Editing a minibinder against a bacterial helicase

The target is a bacterial helicase, or possibly one domain of it: MQIKIFTISVLDNTQSENDLNKFLRAHKILEVQNQLIQNNNSAHWCFCIKYLENSYNSTINSPKSSSKKIDYKTVLDEKTFELFSKLREIRKAIASEDGVPAYAVFTDEELVSISKLETISKPSLLTIKGIGDKKIERFAERVISRIKD

The starting binder is: SARKAFENFELALDLAMDGGADKEYFAENYGREALEYDGDEYHEELGFSEDEVREIFRAFGEAFENRKSEEDLKRRKQAIYERFFKNR

A model of the two together, with the target as the first chain:
Amino acid sequence: MQIKIFTISVLDNTQSENDLNKFLRAHKILEVQNQLIQNNNSAHWCFCIKYLENSYNSTINSPKSSSKKIDYKTVLDEKTFELFSKLREIRKAIASEDGVPAYAVFTDEELVSISKLETISKPSLLTIKGIGDKKIERFAERVISRIKD
Amino acid sequence: SARKAFENFELALDLAMDGGADKEYFAENYGREALEYDGDEYHEELGFSEDEVREIFRAFGEAFENRKSEEDLKRRKQAIYERFFKNR
Repeated sequence: MQIKIFTISVLDNTQSENDLNKFLRAHKILEVQNQLIQNNNSAHWCFCIKYLENSYNSTINSPKSSSKKIDYKTVLDEKTFELFSKLREIRKAIASEDGVPAYAVFTDEELVSISKLETISKPSLLTIKGIGDKKIERFAERVISRIKD
Repeated sequence: SARKAFENFELALDLAMDGGADKEYFAENYGREALEYDGDEYHEELGFSEDEVREIFRAFGEAFENRKSEEDLKRRKQAIYERFFKNR
């Protein structure tokens, strides 16, 4: 069982209501508790929503992970981060050229793995989880050639 | 368009699974990545919430792993289209 809390202003609630309703449609709701919270200057509806996250697909709490970005500058050494940053720019260019989203090219996790390779080549790229023959055939030549620029 | 967005999810699935991804890798890493990048206007144009985007990636990963045949995979993908994309 997971919980989600929404706070909706009585006076300005259009966006907050839309967000709440989208959440309710997207999840299996077990219980909704609401409470009006008032003081001299404001009033808000507080919604405590208990819902079932699909544990069949994973125990990972997907709704919370979107607000927490990994700061790769703090977790990678300076040289690796510089290469990682260059790889992100190359991915962006490839995505634009192919008319596809960046996530369809490489994930950030895959780019971190690439940035840590001793040698960036088709064989070494193939050792990375998520990078198979199809990704190599489509993207590897552009990555290898442009990383040398 | 809804069809182009659907095709982008299909491409991402095909490339990831060819590379040894499983449904958990696909749902977690691709769902997070899709929400972090600007310039993918399909999510905003189509009005997908963050939770819907994650659910779509999860559904594609499940469809791939639970498939009984290529024909069954096509049917499962069509069900995803009708659930999330048809009315967008």

All structures and binding effects here are computed rather than measured, so they may be mistaken.

The first candidate puts Tyr25Ala and Arg54Met into the starting binder, which makes predicted binding much weaker. Tyr25, on the binder's second helix, hydrogen bonds to target Glu110 and the backbone of target Lys129 while resting against that lysine. Alanine does none of this, and the binder shifts. Position 54 has no lasting contact either way, so the missing tyrosine is the likelier cause. The starting binder remains the template, meaning the best design so far, on which each candidate is built.

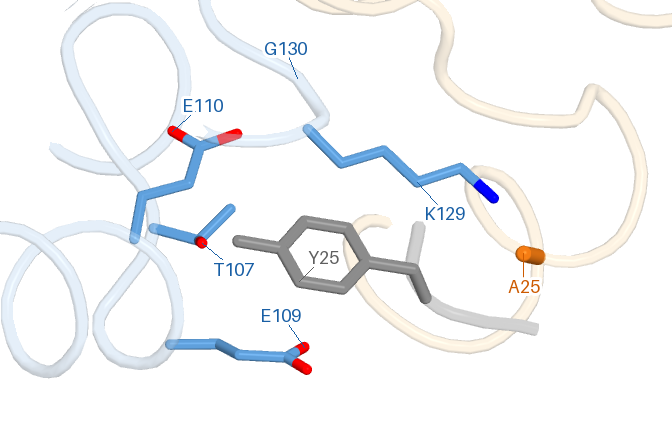
Tyr25Ala near target Glu110 and Lys129, with the old side chain gray, the new one orange and target residues blue. Only one of the repeated predictions is pictured each time, with dashes for its possible hydrogen bonds; the discussion ignores those that don't recur across predictions.

With Asp22Asn and Tyr37Asp, the binder is predicted to bind about as strongly as the template. Neutralizing loop residue 22 removes its salt bridge to target Lys129. On the second helix, Tyr37 lies against target Arg88 and hydrogen bonds to target Asp108, whereas aspartate only grazes target Ala102. A new hydrogen bond from binder Lys4 to the target Gly99 backbone may offset these losses. Neither edit is kept.

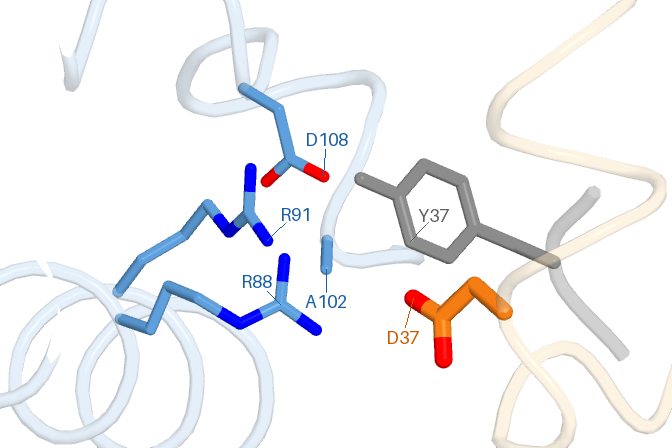
Tyr37Asp beside target Arg88, Arg91, Ala102 and Asp108.

Glu33Leu with Glu55Gly severely compromises predicted affinity. Binder Glu33, on the second helix, forms a salt bridge with target Arg91, sits against target Thr107 and hydrogen bonds to the target Asp108 backbone. A leucine side chain cannot make those polar bonds, and glycine may loosen the third helix, where Glu55 has no stable target contact. The edited binder cannot be placed reliably, so both explanations are tentative.

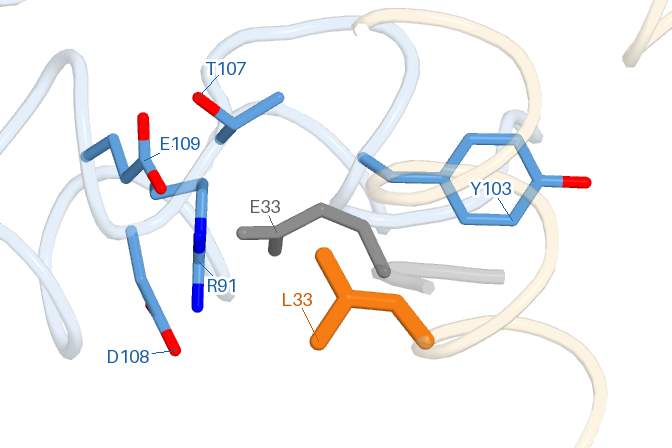
Glu33Leu with target Arg91, Thr107 and Asp108.

Asn8Asp and Asp51Lys make predicted binding essentially no different. Position 8, on the first helix, rests against target Pro101 with either of these similarly sized side chains, and position 51, on the third helix, stays clear of the target. The binder moves without benefit, and the template is unchanged.

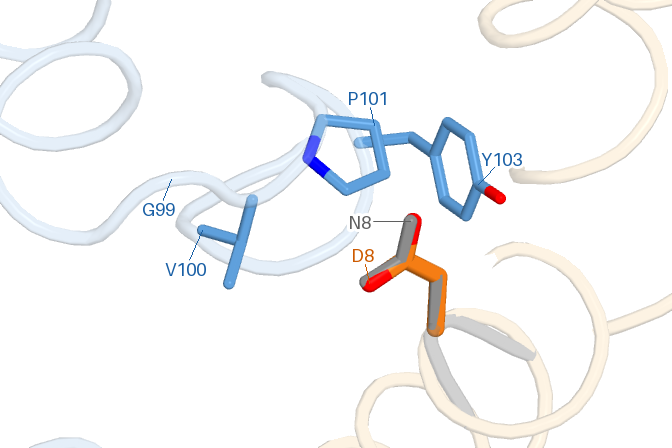
Asn8Asp near target Pro101, with the old binder overlaid on the new pose.

Next come Glu36Arg and Asp38Glu, both on the second helix. This binder is predicted to bind more strongly than the template. Glu36 holds a negative charge near target Asp108; arginine turns that into a salt bridge and also hydrogen bonds to the target Lys68 backbone. Glu38, one carbon longer than aspartate, now reaches target Pro101 and Tyr103. Both charge matching and added packing plausibly help, though their shares cannot be separated. This becomes the template.

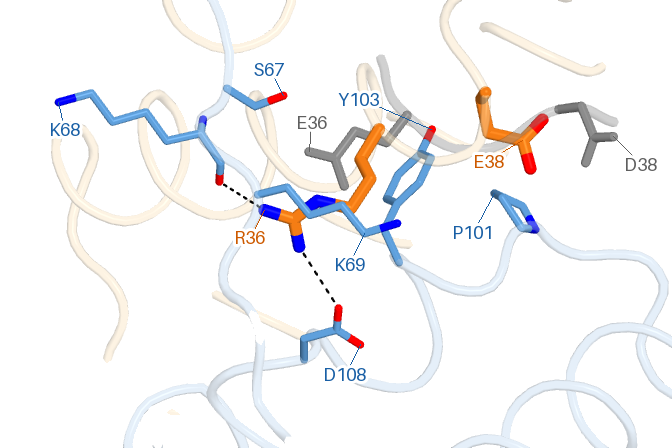
Glu36Arg and Asp38Glu with target Lys68, Pro101, Tyr103 and Asp108.

Ala34Met with Gly39Glu lowers predicted affinity. Both sit on the second helix, where residue 34 still meets target Tyr103 and residue 39 still has no regular partner. The binder shifts, however, and its Glu38 leaves target Pro101. Methionine may be too bulky for a spot where alanine lets the helix lie close.

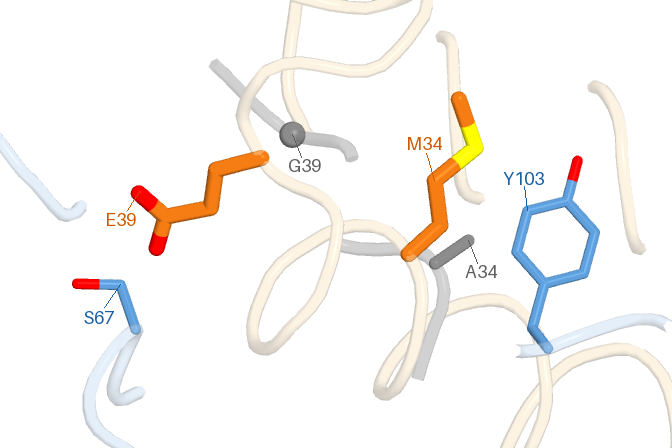
Ala34Met and Gly39Glu near target Ser67 and Tyr103, with the old binder overlaid on the new pose.

Asn8Asp together with Gly39Glu makes modelled binding much weaker. Asp8 stays against target Pro101 and Glu39 only brushes target Arg91 and Ala102, but binder Tyr37 loses its hydrogen bonds to target Arg88 and Asp108. Since Asn8Asp is tolerated on the earlier template, suspicion falls on Gly39Glu, which adds a side chain where there was none.

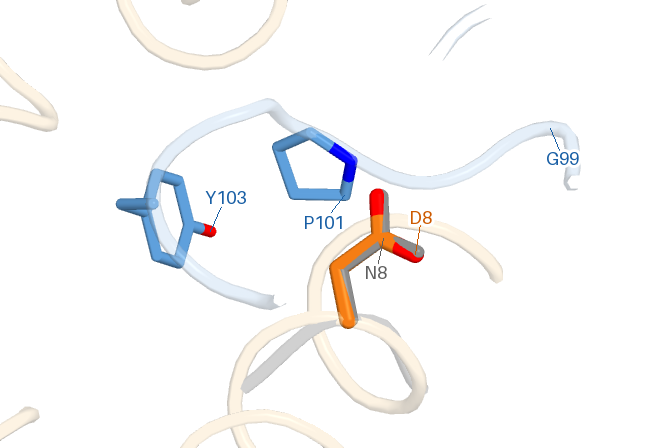
Asn8Asp by target Gly99, Pro101 and Tyr103, with the old binder superimposed on the new pose.

Carrying Glu33Ser and Ala34Met, the binder is expected to bind far more weakly than the template. Serine keeps the bond to the target Asp108 backbone but gives up the salt bridge to target Arg91, while Met34 comes away from target Tyr103. On the first helix, binder Asp14 also loses target Lys134, suggesting a disturbance that spreads across the interface.

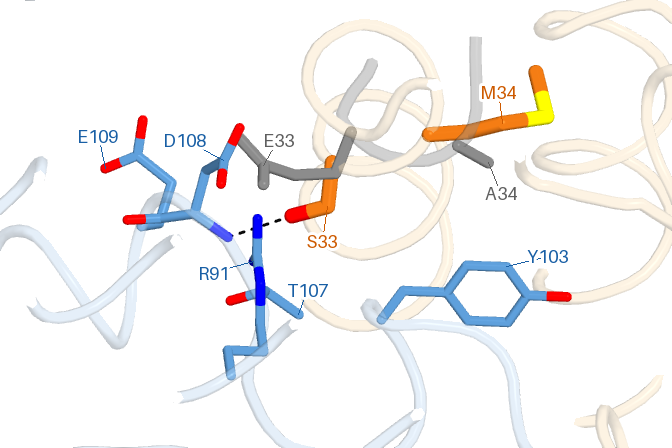
Glu33Ser and Ala34Met with target Arg91, Tyr103 and Asp108.

Ala34Met with Tyr37Asp compromises predicted affinity. Met34 touches target Tyr103 here, but the short aspartate replaces none of Tyr37's hydrogen bonding to target Arg88 and Asp108. Every candidate with Met34 has fallen behind, while Tyr37Asp is tolerated on the earlier template, so the tyrosine cannot take all the blame.

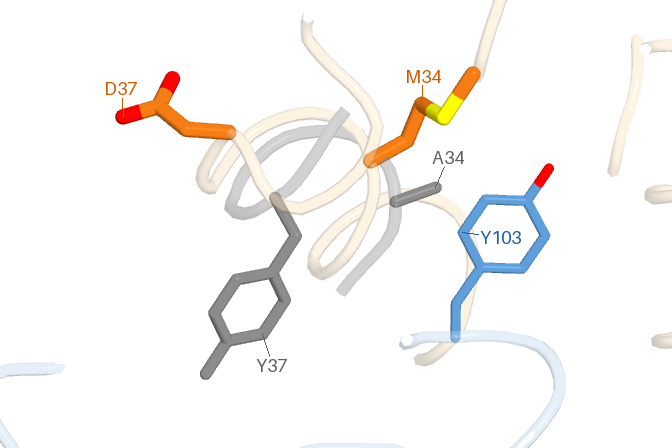
Tyr37Asp and Ala34Met near target Tyr103, with the old binder overlaid on the new pose.

Lys4Arg and Asp14Pro, both on the first helix, make computed binding weaker. Arg4 drops the lysine's hydrogen bond to the target Gly99 backbone. Asp14 forms a salt bridge with target Lys134, which proline hardly reaches. Proline also lacks the backbone hydrogen that a helix needs, so it may cost both a charge pair and local structure.

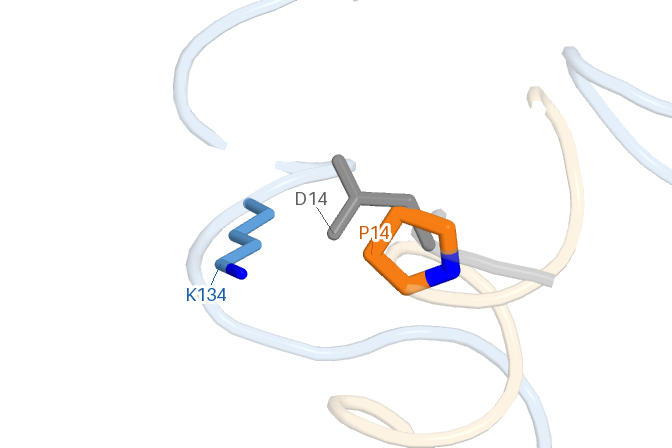
Asp14Pro beside target Lys134, with the old binder superimposed on the new pose.

The next candidate has Tyr37Gln and, at the binder's own C-terminus, Arg88Asp. It is predicted to bind much more weakly than the template. Glutamine settles against target Ala102 instead of linking target Arg88 and Asp108. The terminal residue stays off the target either way, which points to the loss of tyrosine's reach and ring surface.

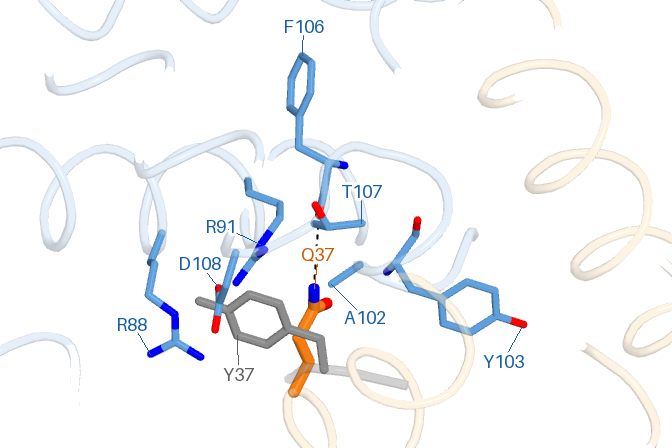
Tyr37Gln among target Arg88, Arg91, Ala102 and Asp108.

Gly19Asp with Tyr37Asp sharply reduces predicted affinity. Gly19, on the first helix, makes a backbone-to-backbone hydrogen bond with target Gly130. Aspartate loses it, presses on target Gly132 and brings negative charge near target Asp133. Asp37 gains salt bridges to target Arg88 and Arg91 but also sits near target Asp108. Those bridges apparently cannot repay the lost bonds and added repulsion.

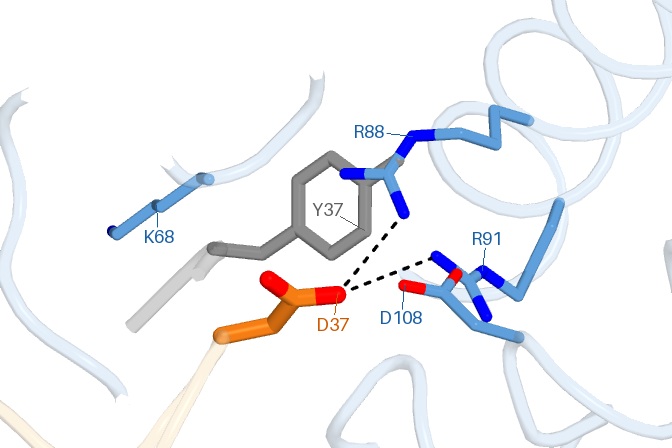
Tyr37Asp with target Lys68, Arg88, Arg91 and Asp108.

Glu33Ser and Arg54Glu make predicted binding much weaker. Ser33 again holds target Thr107 and the Asp108 backbone without the bridge to target Arg91. As the binder shifts, its Tyr30 and Tyr37 lose hydrogen bonds to target Glu110 and Arg88, respectively. Position 54 has no persistent contact in either form, so the contacts cannot explain any effect of its charge reversal.

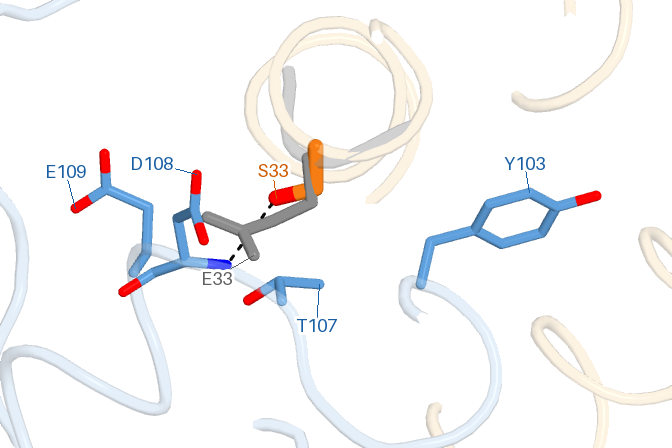
Glu33Ser near target Thr107 and Asp108, with the old binder overlaid on the new pose.

With Tyr25Arg and Arg32Ile on the second helix, the binder is modelled as binding far more weakly than the template. Tyr25 lies along target Lys129, whereas arginine only skims target Glu109. Ile32 loses faint contacts with target Ser67, Lys68 and Glu109. Together with the alanine result, this suggests that position 25 benefits from an aromatic ring against the target lysine.

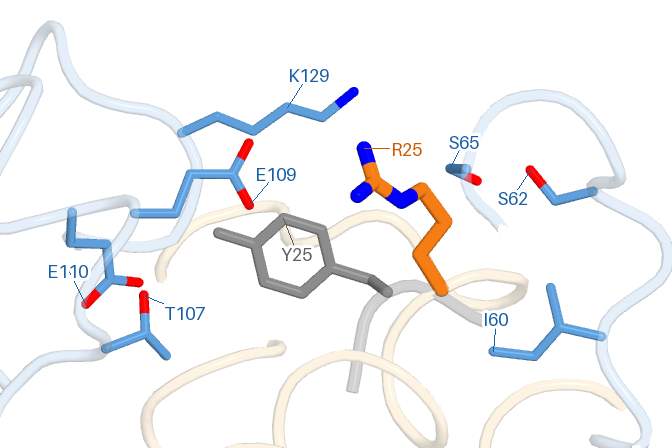
Tyr25Arg with target Glu109, Glu110 and Lys129.

Ala16Ser with Glu50Ala greatly compromises computed affinity. Ala16, on the first helix, just reaches target Gly130, while serine hydrogen bonds to target Lys135. Position 50, on the third helix, stays out of contact. In the shifted complex, binder Asp18 approaches the like-charged target Asp133 and binder Lys4 lets go of target Gly99. The rearrangement may cost more than the new bond earns.

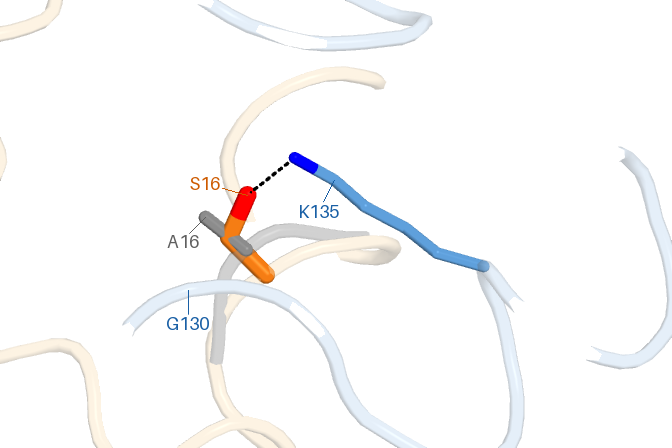
Ala16Ser near target Gly130 and Lys135, with the old binder superimposed on the new pose.

Glu33Ser and Tyr42Phe make predicted binding stronger. Ser33 retains only the bond to the target Asp108 backbone. Further along the second helix, removing the hydroxyl at 42 exchanges a hydrogen bond with target Tyr103 for packing against it. The binder resettles, and its Tyr25 gains contact with target Gly130 and the Lys129 backbone. Since Glu33Ser fares badly with other partners, Phe42 or the combination probably matters, but neither edit is tested alone. Both enter the template.

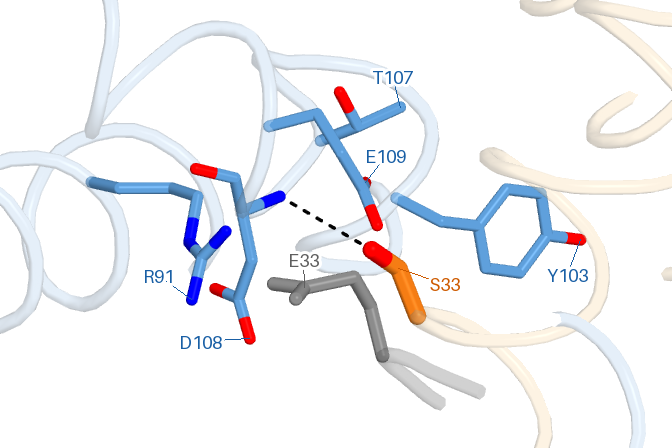
Glu33Ser with target Arg91, Tyr103, Thr107 and Asp108.

Given Ser33Asn and Arg58Glu, the binder is predicted to bind much more weakly than this template. Asparagine keeps the target Asp108 backbone bond, touches target Thr107 and adds a hydrogen bond to target Glu109. Position 58, on the third helix, remains off the interface. Binder Tyr25 loses target Gly130, and binder Arg36 its bond to the target Ile70 backbone, but the contacts do not clearly explain so large a drop.

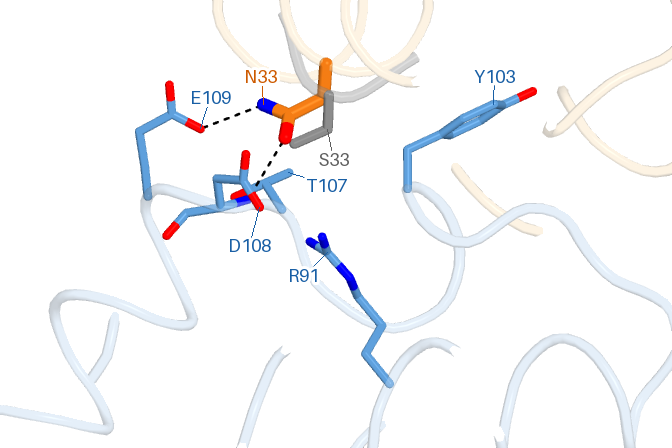
Ser33Asn beside target Thr107, Asp108 and Glu109.

Ala12Ser with Asn29Ser steeply lowers expected affinity. Ala12, on the first helix, nestles against target Tyr103 and Ala104, while serine keeps only a faint touch on the latter. On the second helix, position 29 trades packing against target Glu109 for a hydrogen bond to it. Binder Glu38 also loses target Pro101 and Ala102. A hydroxyl in the snug, nonpolar site at 12 is a plausible cause.

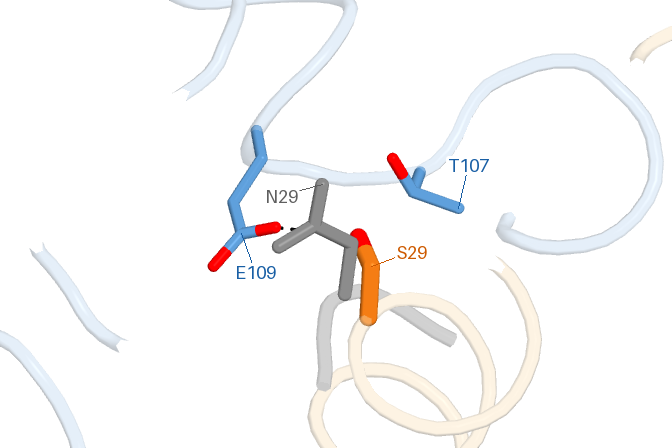
Asn29Ser near target Thr107 and Glu109, with the old binder overlaid on the new pose.

Ala34Val and Phe57Leu make predicted binding weaker. Val34 still meets target Tyr103, but Leu57, on the third helix, no longer does. Binder Phe42 leaves that ring too, although binder Phe9 moves in. Valine's branching, leucine's smaller reach or both may upset the fit around the target tyrosine, and the template stands.

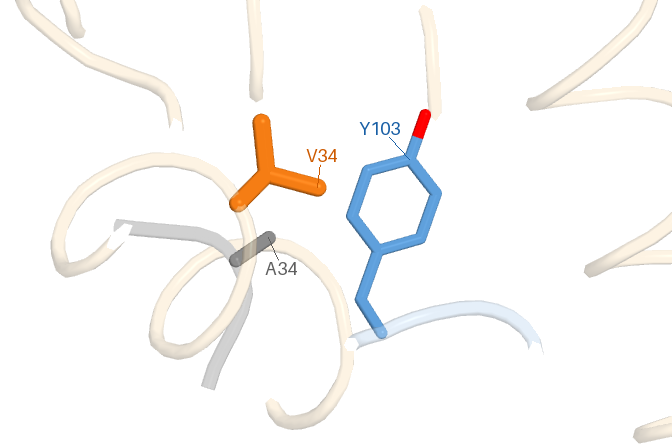
Ala34Val against target Tyr103.

The best design overall carries Glu33Ser, Glu36Arg, Asp38Glu and Tyr42Phe. It has a confidently modelled interface and is predicted to bind far better than the starting binder. Its sequence is: SARKAFENFELALDLAMDGGADKEYFAENYGRSALRYEGDEFHEELGFSEDEVREIFRAFGEAFENRKSEEDLKRRKQAIYERFFKNR

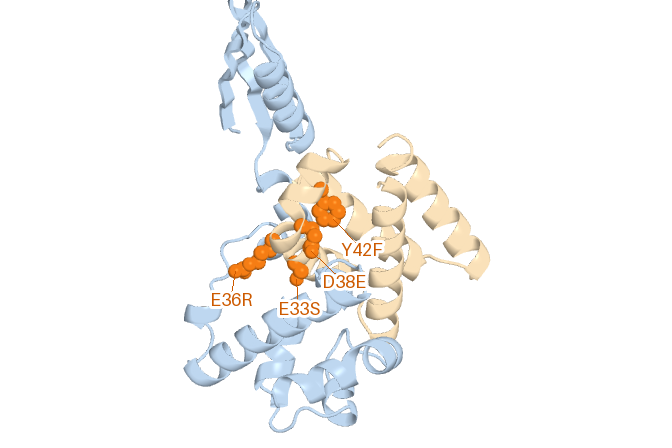
The final complex, with the target pale blue, the binder pale orange and side chains that differ from the start as orange spheres.

Since every edit comes paired, preferences at single positions are inferences. The predictions favor a close, mostly nonpolar fit around target Tyr103, with small alanines at binder positions 12 and 34 and aromatic rings at 30, 42 and 57. Binder Glu38 extends that surface to target Pro101. Along the first helix, they favor keeping Leu11 against target Val100, Asp14, Leu15 and Asp18 around target Lys134, and Gly19 for the backbone approach to target Gly130.

On the second helix, the predictions favor Tyr25 against target Lys129 and, once Arg36 and Glu38 are present, Tyr37 between target Arg88 and Asp108. Arginine is favored over glutamate at 36, although in the final complex it bonds to the target Ile70 backbone rather than target Asp108. Position 33 suits a polar side chain that reaches the target Asp108 backbone, with serine succeeding only alongside Phe42 and asparagine faring poorly in its one pairing. The things to avoid appear to be bulk at 34, acids replacing the glycines at 19 and 39, proline at 14, and serine at 12 or 16. An added hydrogen bond or salt bridge is no assurance of better predicted binding when the surrounding fit suffers.